Client: My target is Cmr5, a protein associated with the CRISPR type III-B/RAMP module: MMNIDRLCAEIGFLIPREDIDVSKQENVIRKALAILSQEGIFAYIIYLESEGGNIKWDTGKEKIGDDEKSHRLITFYSAKLLNKLNKLNFPDEVFEPENEKIKLLLKGAEDRTDPDPLWNQLTKKLRNELTKSGSILEDIHQMFFIKQVLEQMLTYALYRARSLR

My starting minibinder is: SKKKKSAKELIKEFFKDNPDELEEVKSSGGSYAPLLKLLFKALAYGRENGASMKDIVDEFFDYLKENR

The predicted pose of the binder on its target:
Amino acid sequence: MMNIDRLCAEIGFLIPREDIDVSKQENVIRKALAILSQEGIFAYIIYLESEGGNIKWDTGKEKIGDDEKSHRLITFYSAKLLNKLNKLNFPDEVFEPENEKIKLLLKGAEDRTDPDPLWNQLTKKLRNELTKSGSILEDIHQMFFIKQVLEQMLTYALYRARSLR
Amino acid sequence: SKKKKSAKELIKEFFKDNPDELEEVKSSGGSYAPLLKLLFKALAYGRENGASMKDIVDEFFDYLKENR
Repeated sequence: MMNIDRLCAEIGFLIPREDIDVSKQENVIRKALAILSQEGIFAYIIYLESEGGNIKWDTGKEKIGDDEKSHRLITFYSAKLLNKLNKLNFPDEVFEPENEKIKLLLKGAEDRTDPDPLWNQLTKKLRNELTKSGSILEDIHQMFFIKQVLEQMLTYALYRARSLR
Repeated sequence: SKKKKSAKELIKEFFKDNPDELEEVKSSGGSYAPLLKLLFKALAYGRENGASMKDIVDEFFDYLKENR
């Protein structure tokens, strides 16, 4: 039997990083938790994708900032948590080896010809899994369970982020 | 003679018909509130024209990423 509280704590602990601005991380986690709680899972995923990347990619900026990095970490670990709970259908290589995947994720696109493949794979797969026929969005009991699990993960992440101040 | 438009065609028409809202999303850098509002309008349009939620969401984001 899987201990969900322990899993939420383990994964939530990984979301904040010492090499990202502490205030920005805490604010991002708090806002993500609020949107999830008030707006639901679909809104949460859209929020994360919008803030984790720049839809007007050609603003002259070549690299994502700490704000985008924090949203990307929440997205990655949300997907990983749900995949470990058998609620998504991601192949393990999306998440492993974790250190290498996180490094690529936080590097972002190097220029506008770079497809940023890990970020785009992650976000597209998340959207598809939530909007396909038979998805968790069609099952109110699964929606409620997933919402609670993600909120618990983010609560642990928030405590961890506060400890880094 | 083709009666049913693809989700891609529907999304192209949708953004052509909503230029001010598209500009609001672009100028905000893809900010959540205007993005989500526009996405729900696109979903309503797609539903009226028989497109699946998955296809509309896919084409919506593909369009935004391709048409900067």

Where does it sit?

Consultant: On a mostly helical surface. The binder's third helix lays Y32, L35, L36, L39 and F40 across target I35, F42, A43, I46, Y47, S50 and I55. Its fourth helix reaches from target E49 to R127, N128, T131 and K132, with salt bridges from binder K65 to E49 and D58 to R127. All structures and binding changes here come from prediction, with nothing measured.

Client: What happens with L35F/M53S?

Consultant: Predicted affinity falls sharply, and the model cannot place the binder reliably. In the starting design, L35 rests on target S50 and I55, and M53 on F42 and T131. Phenylalanine may crowd one spot while serine leaves the other empty, but either could be responsible.

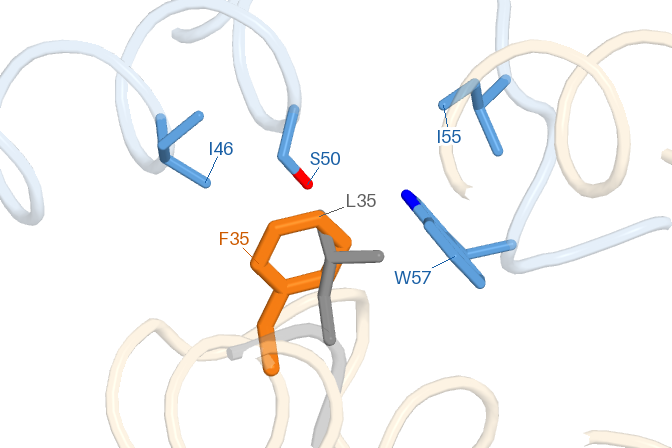
L35F near target I46, S50, I55 and W57, with the old side chain gray, the new one orange and the target's residues blue. Here and below, any dashes link polar atoms that lie close in one sampled model; a bond that most other predictions lack is treated as absent in the text.

Client: And S31K/V57W?

Consultant: The calculation strongly disfavors it and finds no dependable pose. Binder S31, in a loop, only grazes target S50 and E51, while V57 lies against R127. Tryptophan could be too bulky there, though the lysine may contribute.

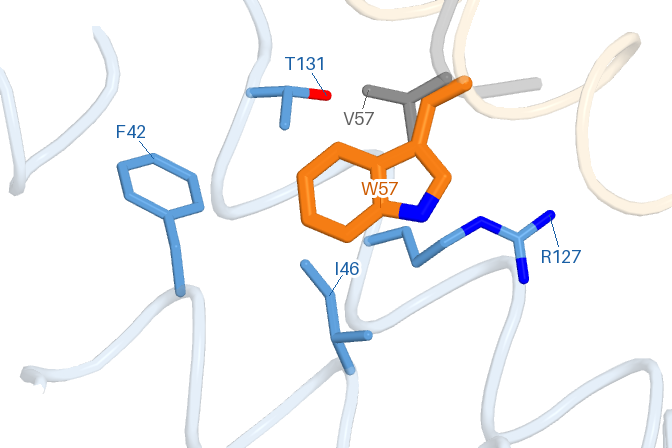
V57W with target F42, I46, R127 and T131.

Client: How does L36Y/V57S fare?

Consultant: Predicted affinity rises, making this the current lead. Binder L36 touches only target I46, whereas tyrosine spans F42, A43 and I46, and neighboring Y32 now reaches I46 too. S57 just brushes R127 and T131. Wider coverage of the hydrophobic patch is a plausible reason, although the substitutions are not separated.

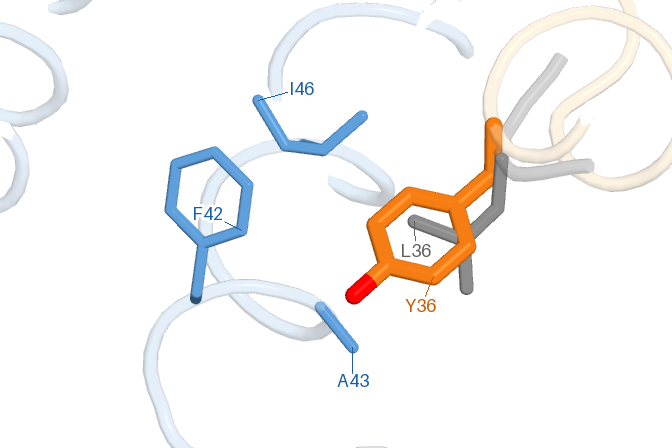
L36Y with target F42, A43 and I46.

Client: What about Y36L/L39V/K65R?

Consultant: Predicted affinity falls. Leucine at 36 gives up target F42, and the shorter V39 loses I46 and hardly reaches F42. Binder M53 also leaves F42, and Y32 leaves I46, although L35 picks it up. Arginine at 65 trades lysine's contact with target N54 for a faint one with N120. Thinner packing around F42 may be the cost.

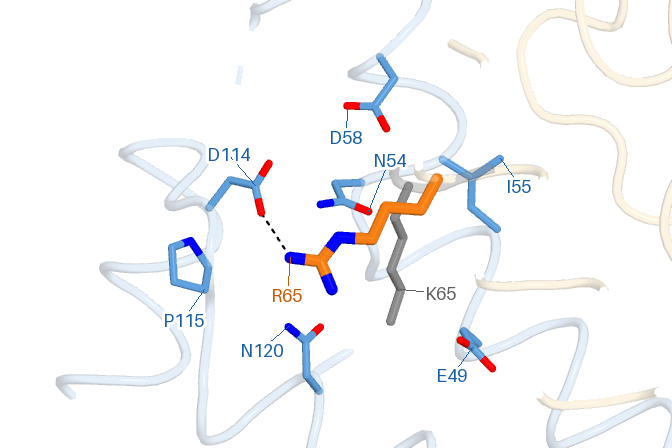
K65R with target E49, N54, I55, D114, P115 and N120.

Client: Suppose the lead takes Y32L/M53Q.

Consultant: Predicted affinity drops steeply, with no trustworthy pose. In the lead, Y32 lies on target I35, I46 and Y47 and hydrogen-bonds to E39, while its backbone bonds to S50 and E51. Leucine lacks both the ring and the hydroxyl, and glutamine puts a polar group where M53 meets F42. Both could hurt.

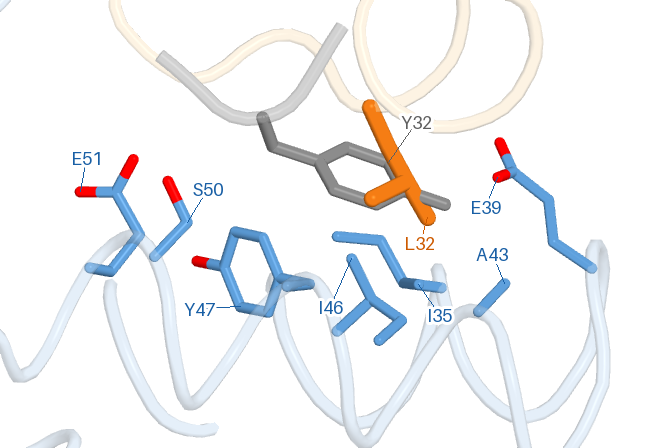
Y32L with target I35, E39, I46, Y47, S50 and E51.

Client: What does K54R/D58N/R68L do?

Consultant: It is disfavored by the calculation. Binder R54 keeps lysine's contacts with target N128, T131 and K132, and L68, at the chain's end, still rests on W57. Asparagine at 58 turns the salt bridge with R127 into a hydrogen bond and retains the bond to N128. So little changes that the contacts offer no clear explanation.

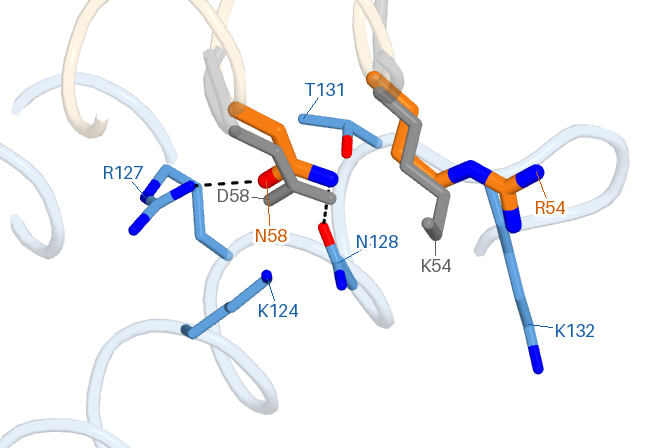
K54R/D58N with target R127, N128, T131 and K132.

Client: And L35P/L64E?

Consultant: Predicted affinity falls a long way, and the binder's placement becomes uncertain. L35 normally meets target S50 and I55, and L64 meets I55 and W57. Proline may disrupt the third helix, while glutamate brings charge to a hydrophobic contact on the fourth.

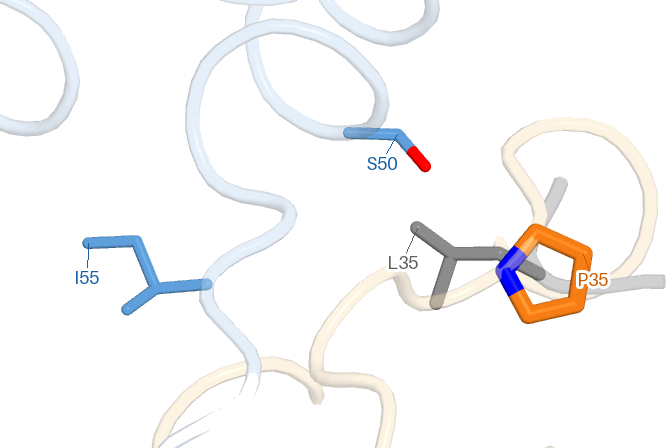
L35P with target S50 and I55.

Client: How about Y32I/M53Y/K54R?

Consultant: This variant is heavily disfavored, and no convincing complex emerges. Isoleucine removes the ring lying on target I35, I46 and Y47. Tyrosine replaces flexible methionine against F42 and T131, and arginine keeps a positive charge beside K132. Since positions 32 and 53 again change together, their effects remain entangled.

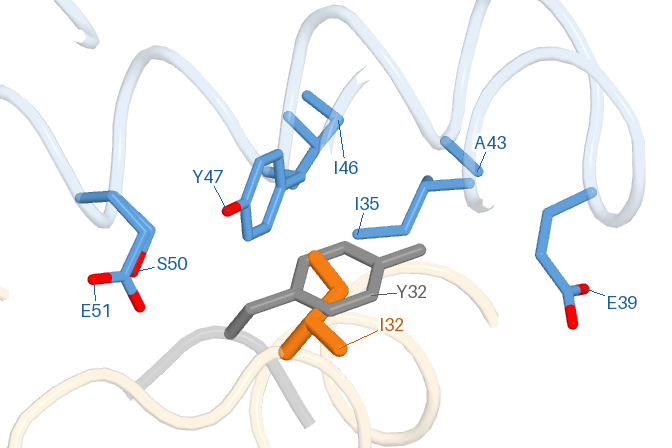
Y32I with target I35, E39, I46, Y47, S50 and E51.

Client: What comes of L35A/R68K?

Consultant: A large fall in predicted affinity, without a reliable pose. Alanine would withdraw most of the side chain that meets target S50 and I55. Lysine keeps the charge at 68 but lacks the flat guanidinium group that can lie against target W57. The loss cannot be assigned to either alone.

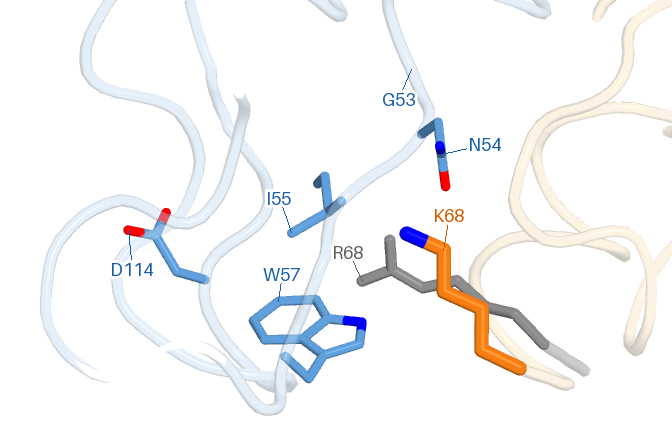
R68K with target N54, I55, W57 and D114.

Client: And K26R/F61Y?

Consultant: Predicted affinity is essentially unchanged, so the current lead stays. Binder K26, on the second helix, only skims target W57, and arginine makes no lasting contact. Tyrosine at 61 keeps E49 and R127 while exchanging I46 for I55. This partly polar spot seems to accept either ring.

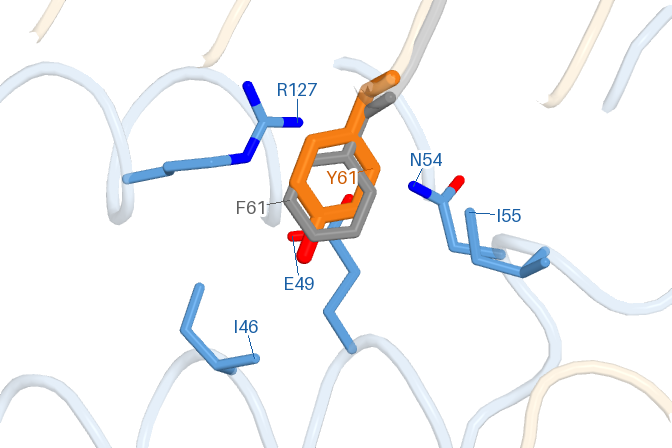
F61Y with target I46, E49, I55 and R127.

Client: What about L39N/F61W/R68K?

Consultant: The calculation disfavors it by a wide margin. Binder W61 retains target I46, E49 and R127 and adds I55, while K68 keeps W57 and adds K56. However, polar N39 scarcely reaches F42 and I46, which leucine covers, and binder M53 loses F42. I suspect that added contacts elsewhere cannot make up for weakening this hydrophobic patch.

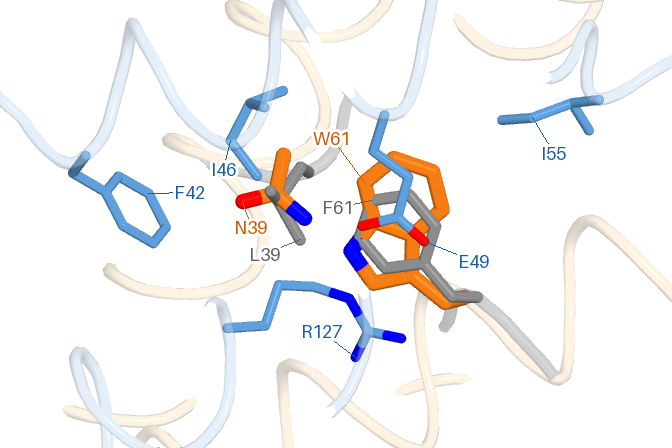
F61W/L39N with target F42, I46, E49, I55 and R127.

Client: How does K26E/K54L/L64M compare?

Consultant: Predicted affinity falls. Binder E26 loses the light touch on target W57. L54 holds T131 and K132 but misses N128, and M64 holds W57 but misses I55. Each position sheds a contact, and those small losses may add up.

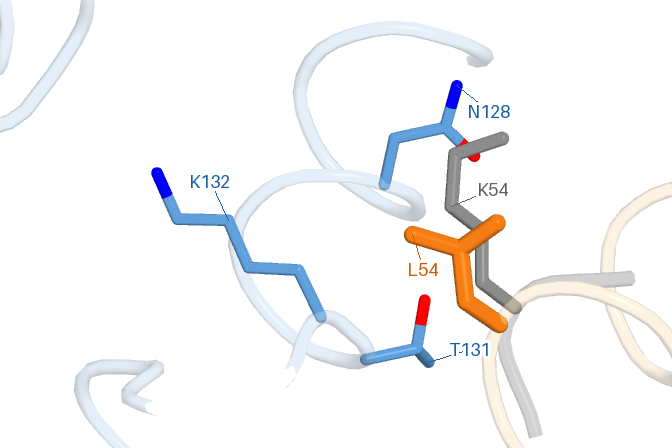
K54L with target N128, T131 and K132.

Client: And K54M/D58N?

Consultant: The calculation favors it, and it becomes the current lead. Methionine keeps lysine's contacts with target N128, T131 and K132. N58 hydrogen-bonds to R127 and N128 in place of the salt bridge, and the backbone bonds from binder G30 and Y32 to target S50 disappear. D58N also appears in the disfavored K54R/D58N/R68L, so its companions matter. Methionine may help by preserving lysine's reach without putting positive charge beside K132.

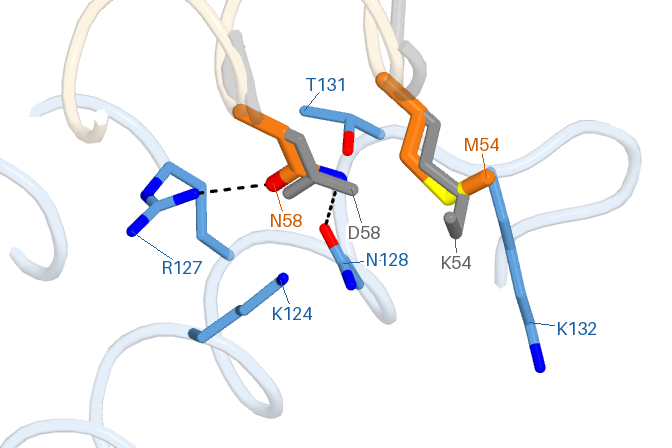
K54M/D58N with target K124, R127, N128, T131 and K132.

Client: What happens with Y32E/R68K?

Consultant: Predicted affinity plunges, and the model settles on no firm pose. Glutamate replaces a ring packed against target I35, A43, I46 and Y47 with a negative charge near E39 and E51, which looks a poor match. Still, R68K alters the contact with W57 and appears only in strongly disfavored variants, so it may share the blame.

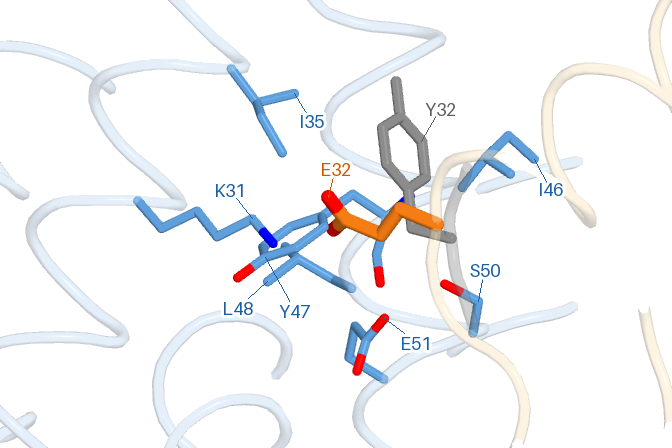
Y32E, laid onto the earlier design's pose, with target I35, I46, Y47, S50 and E51.

Client: What about D17N/Y32F/L35V?

Consultant: Predicted affinity rises, and all three substitutions pass into the current lead. Binder F32 keeps tyrosine's packing and its backbone bond to target E51, and now packs against E51 too. It loses the hydrogen bond to E39, suggesting that the ring matters more than the hydroxyl. V35 lightly touches I46, S50 and I55, where leucine rests on S50. Position 17, on the first helix, stays clear of the target. The source of the gain is unresolved.

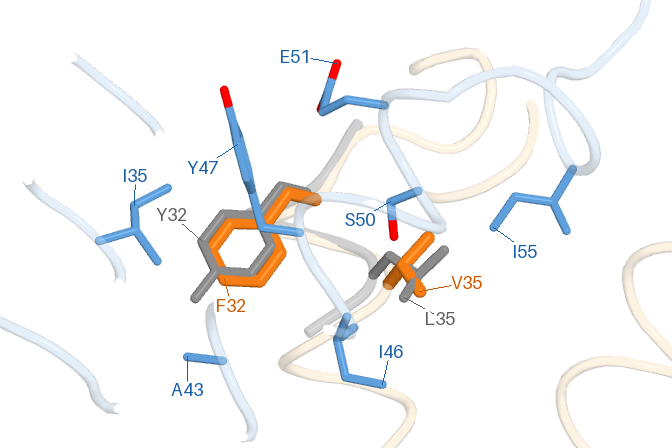
Y32F/L35V with target I35, A43, I46, Y47, S50, E51 and I55.

Client: And F32Y/M54K/N58D?

Consultant: It is disfavored. Binder Y32 regains the hydrogen bond to target E39, and D58 regains the salt bridge with R127 while losing the bond to N128. K54 touches the same residues as methionine, with its charge back beside K132. Polar pairings evidently guarantee no predicted gain, perhaps because their partners must shed water to form them.

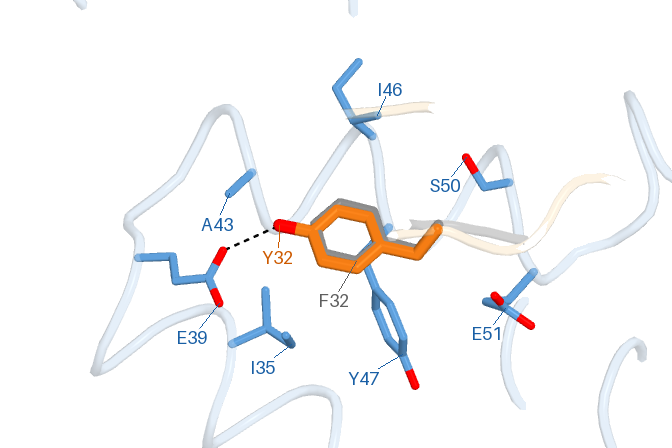
F32Y with target I35, E39, A43, I46, Y47 and E51.

Client: How does K3L/A33P/F40K fare?

Consultant: Predicted affinity rises, and this becomes the current lead. Binder positions 3 and 33 have no stable target contact before or after, and K40 gives up phenylalanine's contact with target F42. The contacts do not explain the gain. Proline near the start of the third helix might steady its shape, but that is conjecture.

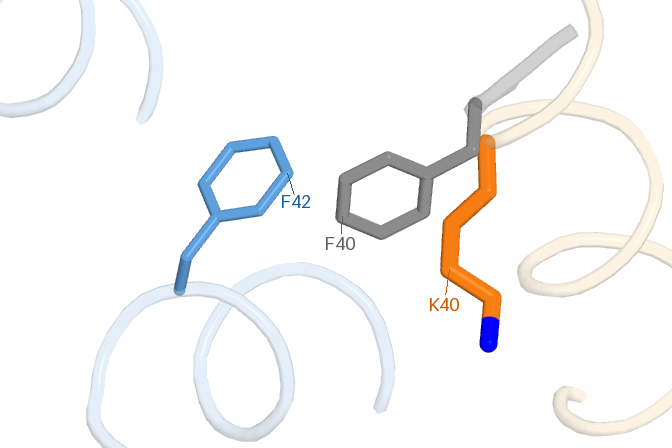
F40K with target F42.

Client: Which design is best overall?

Consultant: That one, with a confidently modelled interface and predicted affinity far above the start. It carries K3L/D17N/Y32F/A33P/L35V/L36Y/F40K/K54M/V57S/D58N.

Its sequence is: SKLKKSAKELIKEFFKNNPDELEEVKSSGGSFPPVYKLLKKALAYGRENGASMMDISNEFFDYLKENR

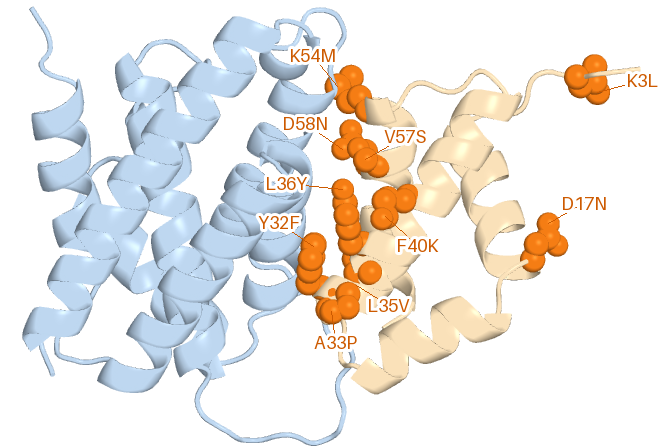
The final complex, with the target pale blue, the binder pale orange and side chains that differ from the start as orange spheres.

Client: So what does this target want from a binder?

Consultant: The predictions favor broad hydrophobic coverage of target F42, A43, I46 and Y47. That means aromatic rings at binder 32 and 36, phenylalanine and tyrosine in the best design, supported by L39, L43 and M53 around F42. Position 35 seems to suit valine or leucine, and 61 takes phenylalanine or tyrosine between target E49 and R127.

Toward target R127, N128 and K132, they favor uncharged M54 paired with hydrogen-bonding N58, alongside a small serine at 57. At the binder's end, K65 forms a salt bridge with target E49, and R68 lies on W57 and pairs with D114.

The calculation disfavors variants that remove the ring at 32, shorten L39 or make it polar, replace M53, L64 or R68, put tryptophan at 57, or put phenylalanine, alanine or proline at 35. Every variant combines substitutions, so these preferences for single positions remain inferences.